# Mutating a nanobody against lumazine synthase

The surface this nanobody covers on 6,7-dimethyl-8-ribityllumazine synthase, from Gammaproteobacteria, is made of helices and an adjoining loop. It mixes acidic side chains with hydrophobic ones. All structures and outcomes here are computed, with no experimental check.

Target: MAIRELAPRRPGRGIRIGIAAAEFNRFITDQLLEGALDALRRAGVDDDAITLAWVPGAYELPLAADRLLAAGCDGVVTLGAVIRGGTPHFDYVAGECASGCMRVGLDHGKPVVFGVLTTDTIEQALERAAVDEGNKGYDVTNGLLQMIALVDELTPGEGGNE

Starting nanobody: QVQLVETGGGLVQAGGSLRLSCAASGRTSSIRIMAWFRQAPGTEREFVALINRGGKAYYADSVKGRFVISRDNDKNMAYLQMNSLKSEDTAIYYCGAIVPEPGPNGYYEKGKLYWGQGTQVTVSS

Numbering runs sequentially along each chain, without an antibody scheme. Mutations are always in the nanobody, and each candidate is compared with the parent sequence, the best design so far.

## L50F, N52V, Y58D and Y108Q

Q: What happens with three mutations in CDR2 and Y108Q in CDR3?

A: Predicted affinity falls sharply, and no reliable binding arrangement emerges. In the parent sequence, L50 touches target F27, while Y58 rests on target D30 and hydrogen-bonds to E34. An aspartate there might repel those acids, but no single mutation can be blamed.

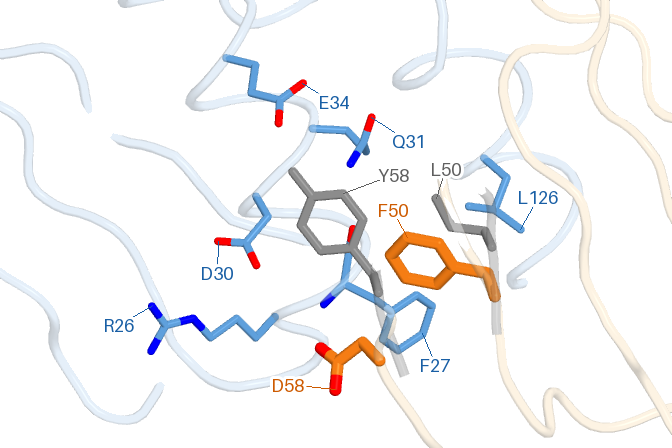
Y58D and L50F near target F27, D30 and E34, with old side chains gray, new ones orange and target residues blue. Each close-up shows one of several predicted models, with close polar atoms joined by dashes; the text counts only contacts that most of the models share.

## L113M

Q: How does methionine fare at this CDR3 position?

A: It outperforms leucine in silico. M113 keeps the packing against target E123 and E127 and the backbone hydrogen bond to E127, and also reaches L126. Its longer, flexible chain may fit this helix better. L113M joins the parent sequence.

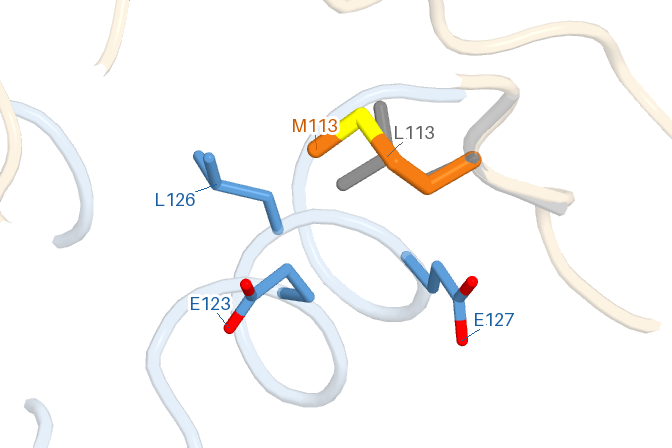
L113M beside target E123, L126 and E127.

## K110P

Q: What does proline do at position 110 of CDR3?

A: The predicted effect is negative. Lysine only grazes the target, whereas proline settles against target R128, so the contacts do not explain the loss. Proline may restrict the loop's shape.

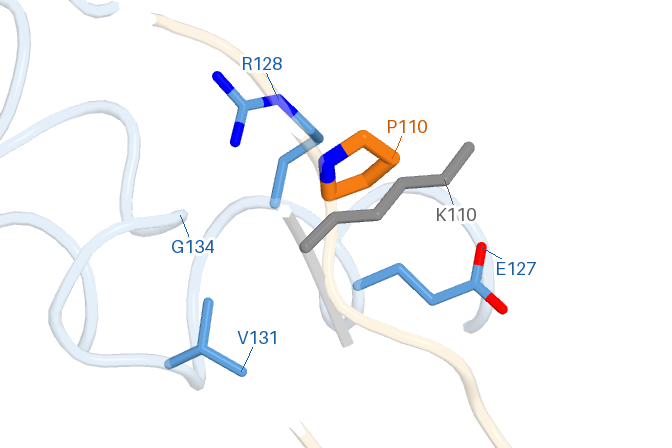
K110P with target E127, R128, V131 and G134.

## G111L

Q: And leucine for the next CDR3 residue?

A: Predicted binding is greatly reduced, with no dependable placement of the nanobody. G111 forms a backbone-to-backbone hydrogen bond with target E127, and that close approach may depend on glycine's small size and flexibility.

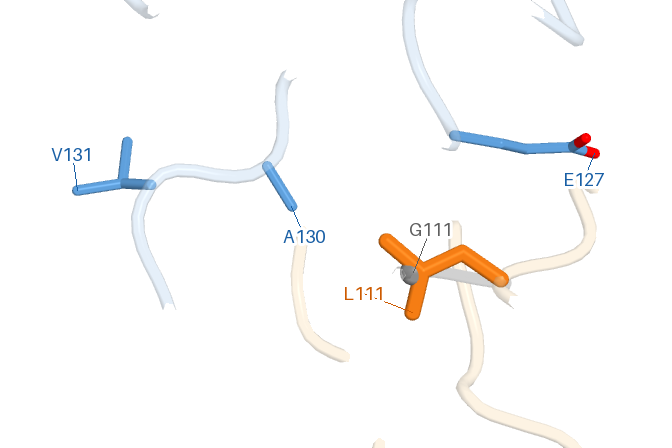
G111L near target E127, A130 and V131.

## R32L, I33L, G54R and P102L

Q: What comes of changing CDR1 (R32L, I33L), CDR2 (G54R) and CDR3 (P102L) together?

A: Predicted affinity rises. Position 32 gives up its salt bridge to target D132 and packs against A130 and V131, while L33 keeps the contact with A130. R54 pairs with target E34 and D132, where glycine made no lasting contact, and nanobody N52 gains hydrogen bonds to target Q31 and E34. Position 102 still has no stable partner.

Hydrophobic groups now face hydrophobic ones and a positive charge faces acids, which plausibly helps, though the credit cannot be divided here. All four mutations are carried forward.

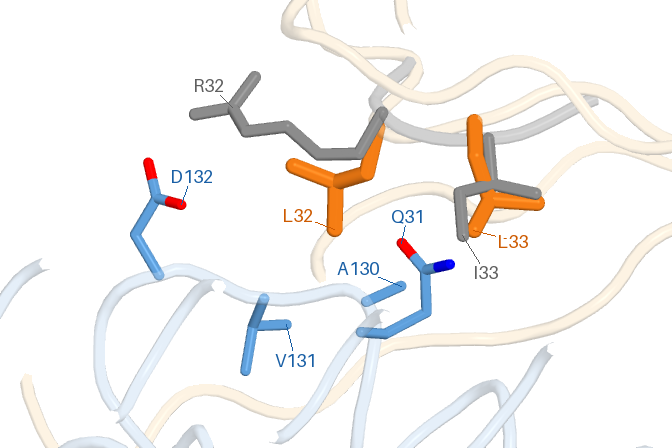
R32L and I33L beside target Q31, A130, V131 and D132.

## L33M, K110R, G111D and K112R

Q: How does L33M in CDR1 combine with three neighboring CDR3 mutations?

A: The candidate underperforms in silico. M33 trades target A130 for Q31 and L126, and R110 loses lysine's contact with target R128. D111 lacks glycine's backbone hydrogen bond and brings negative charge near target D132. Position 112 stays peripheral. Repulsion is a possible cause, but it is not isolated.

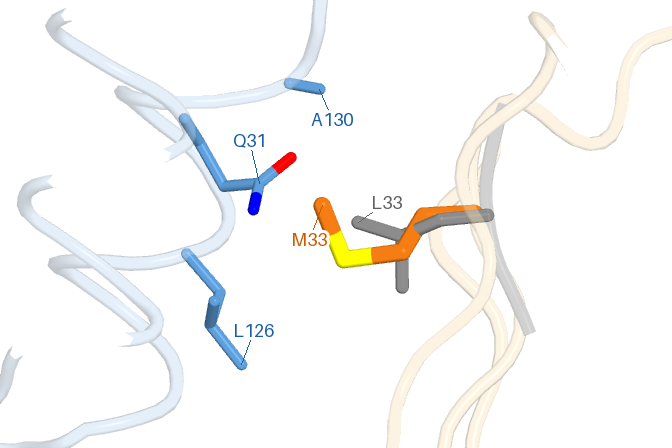
L33M with target Q31, L126 and A130.

## I98P

Q: What if proline replaces this CDR3 isoleucine?

A: The mutation is predicted to weaken binding. P98 retains packing on target L126 and A130 and adds V131. Elsewhere, nanobody N52, R54 and Y58 lose their links to target Q31, D132 and E34, respectively, suggesting a shift in how the nanobody sits.

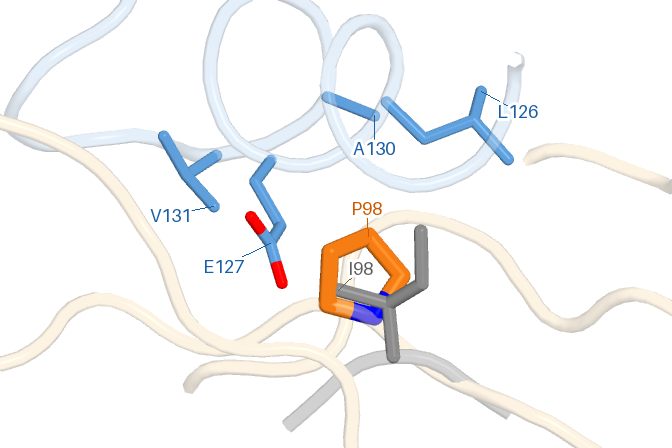
I98P near target L126, A130 and V131.

## Y58Q

Q: How does glutamine compare with tyrosine in CDR2?

A: Predicted binding is reduced. Q58 touches target F27 and D30, and its hydrogen bond goes to D30 instead of E34. Tyrosine's long, rigid side chain may be better suited to lying across D30 and reaching E34.

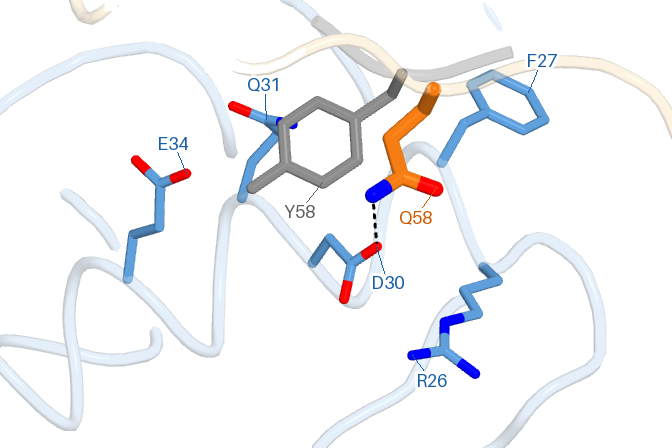
Y58Q beside target F27, D30 and E34.

## N52Y, R54G, Y107R and E109H

Q: What follows from two mutations each in CDR2 and CDR3?

A: Predicted affinity falls. Y52 packs on target Q31 and hydrogen-bonds to the F27 backbone, replacing asparagine's bonds to Q31 and E34. Glycine at 54 removes the salt bridges, while R107 and H109 only brush the target. The lost polar contacts in CDR2 are a plausible cause.

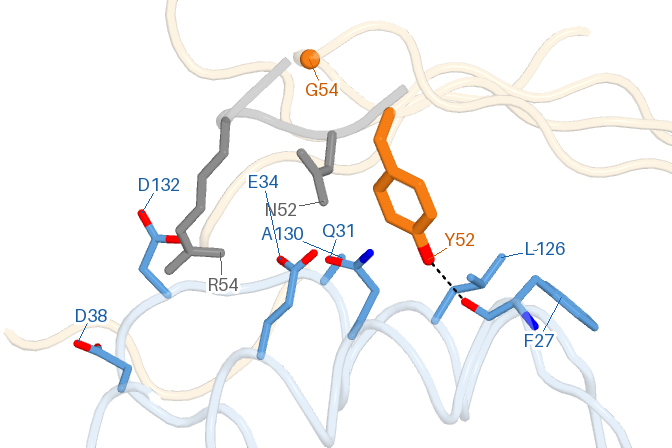
N52Y and R54G with target F27, Q31, E34 and D132.

## N52K, I98L, G111T and M113L

Q: What about lysine in CDR2 alongside three CDR3 substitutions?

A: The predicted effect is strongly negative, and the modelled complex is too uncertain to interpret. All four original residues contact the target. Since G111L alone has a similar outcome, G111T is a suspect, though the others may contribute.

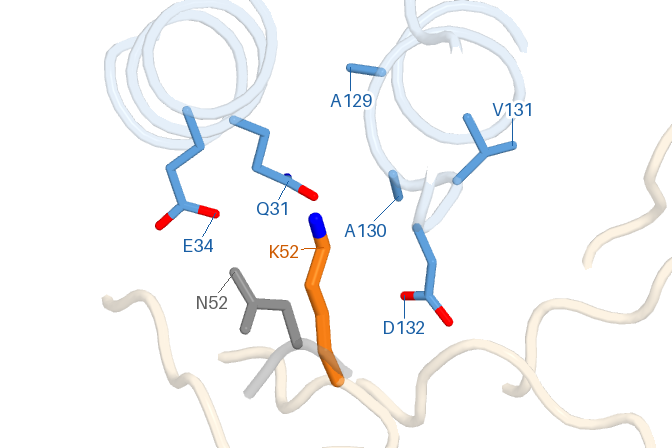
N52K near target Q31, E34 and D132.

## R54N

Q: How does asparagine do at position 54 of CDR2?

A: It underperforms arginine in silico. The salt bridges to target E34 and D132 disappear, leaving a glancing contact with E34, and nanobody N52 loses its bond to target Q31. This single mutation suggests that arginine's reach and charge matter here.

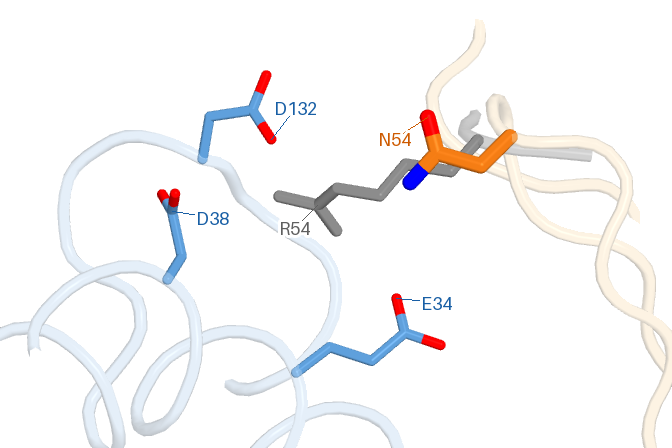
R54N with target E34, D38 and D132.

## L32R, I98V, N105D and K110A

Q: What if CDR1 returns to arginine while CDR3 takes three mutations?

A: Together they are predicted to weaken binding. R32 regains its salt bridge to target D132 but gives up A130 and V131. Nanobody R54 loses D132, so the arginines may compete. V98 keeps isoleucine's partners, A110 loses target R128, and position 105 remains without a steady contact. Individual effects are unresolved.

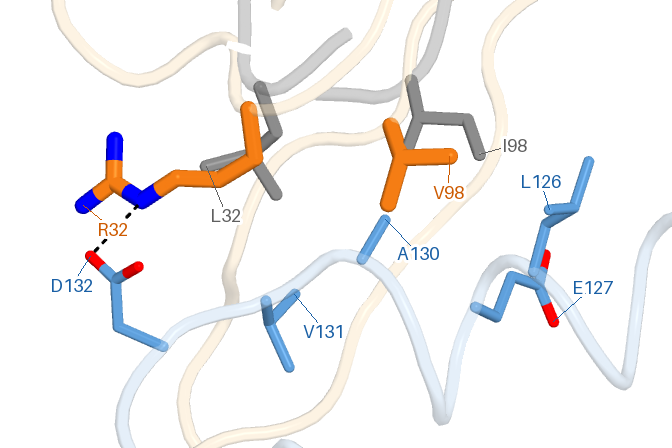
I98V and L32R beside target L126, A130, V131 and D132.

## N52Y

Q: What does this CDR2 tyrosine do on its own?

A: Predicted affinity falls steeply. Y52 again meets target Q31 and the F27 backbone. Asparagine's hydrogen bonds go, along with R54's salt bridges and Y58's bond to target E34. The bulky ring probably disturbs the surrounding polar network. The contacts do not explain why the earlier combination containing N52Y suffers less.

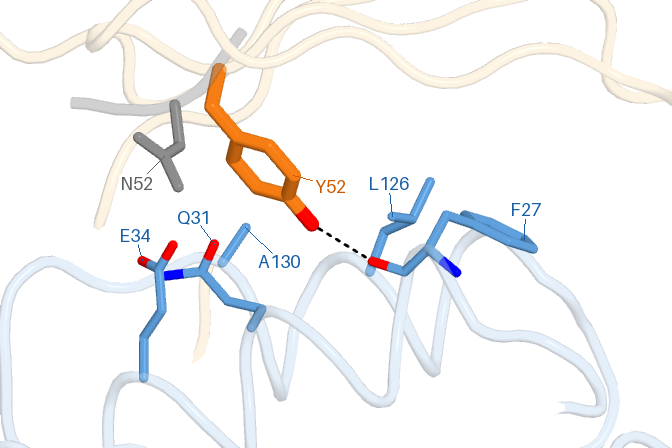
N52Y near target F27, Q31 and E34.

## L50F, I98V, E109A and G111E

Q: How does L50F in CDR2 fare with three changes in CDR3?

A: Predicted binding is much reduced, and no trustworthy complex results. Phenylalanine might crowd target F27, where L50 packs, and glutamate at 111 might disrupt the backbone bond to target E127. Neither is tested alone.

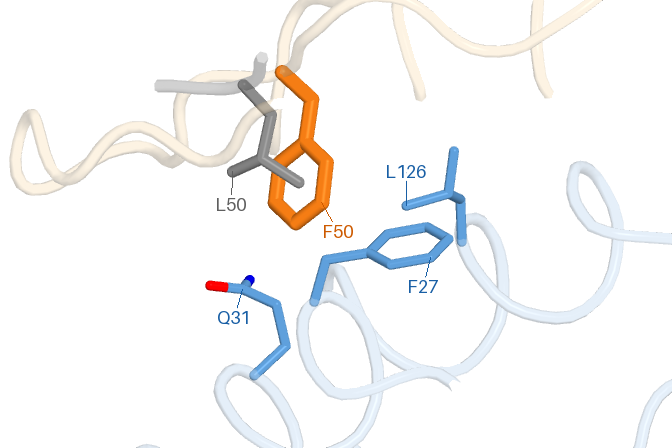
L50F beside target F27, Q31 and L126.

## M113K

Q: What happens when lysine replaces this CDR3 methionine?

A: The candidate badly underperforms in silico, with no credible docking. Nearby target E123 and E127 might seem to invite a positive charge, but methionine packs against them, as leucine did. The site appears to prefer a nonpolar side chain.

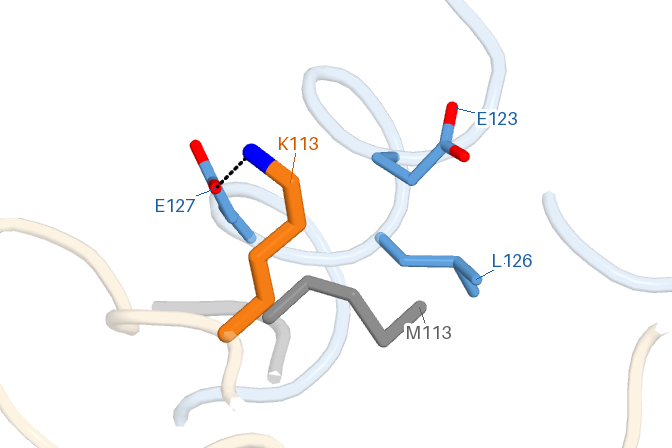
M113K with target E123, L126 and E127.

## The resulting design

The best design carries R32L, I33L, G54R, P102L and L113M. It far outperforms the start in silico, and its predicted interface is moderately confident.

Final nanobody: QVQLVETGGGLVQAGGSLRLSCAASGRTSSILLMAWFRQAPGTEREFVALINRRGKAYYADSVKGRFVISRDNDKNMAYLQMNSLKSEDTAIYYCGAIVPELGPNGYYEKGKMYWGQGTQVTVSS

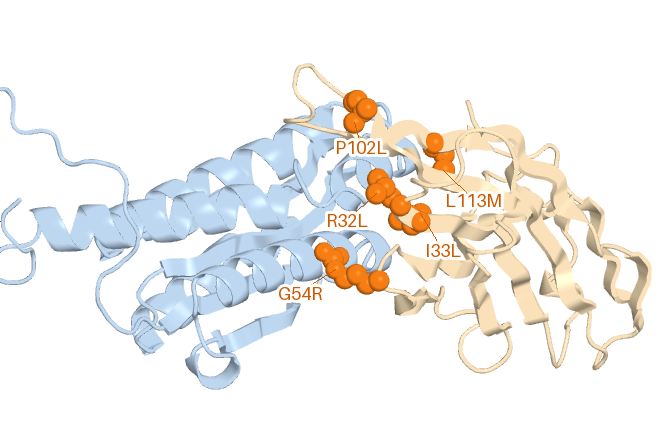
The final complex, with the target pale blue, the nanobody pale orange and side chains that differ from the start as orange spheres.

## What this target wants

The predictions favor hydrophobic cover for target L126, A130 and V131, supplied by nanobody L32, L33 and I98. Nanobody F47 and L50 cover target F27, while framework F37 and W115 meet target I122, L126 and E123, though none of these four is varied alone. Against target E123 and E127, nonpolar methionine is preferred at 113, and glycine at 111 supports a backbone hydrogen bond.

Around target E34, the predictions favor a polar network: compact N52, long and positive R54, which also reaches target D132, and Y58 with its hydroxyl.

They disfavor replacing G111, adding a bulky ring at 52, shortening 54 or 58, and placing proline at 98 or 110. Positive charge is favored at 54 but not at 113, so a nearby acid alone is a poor reason to add one.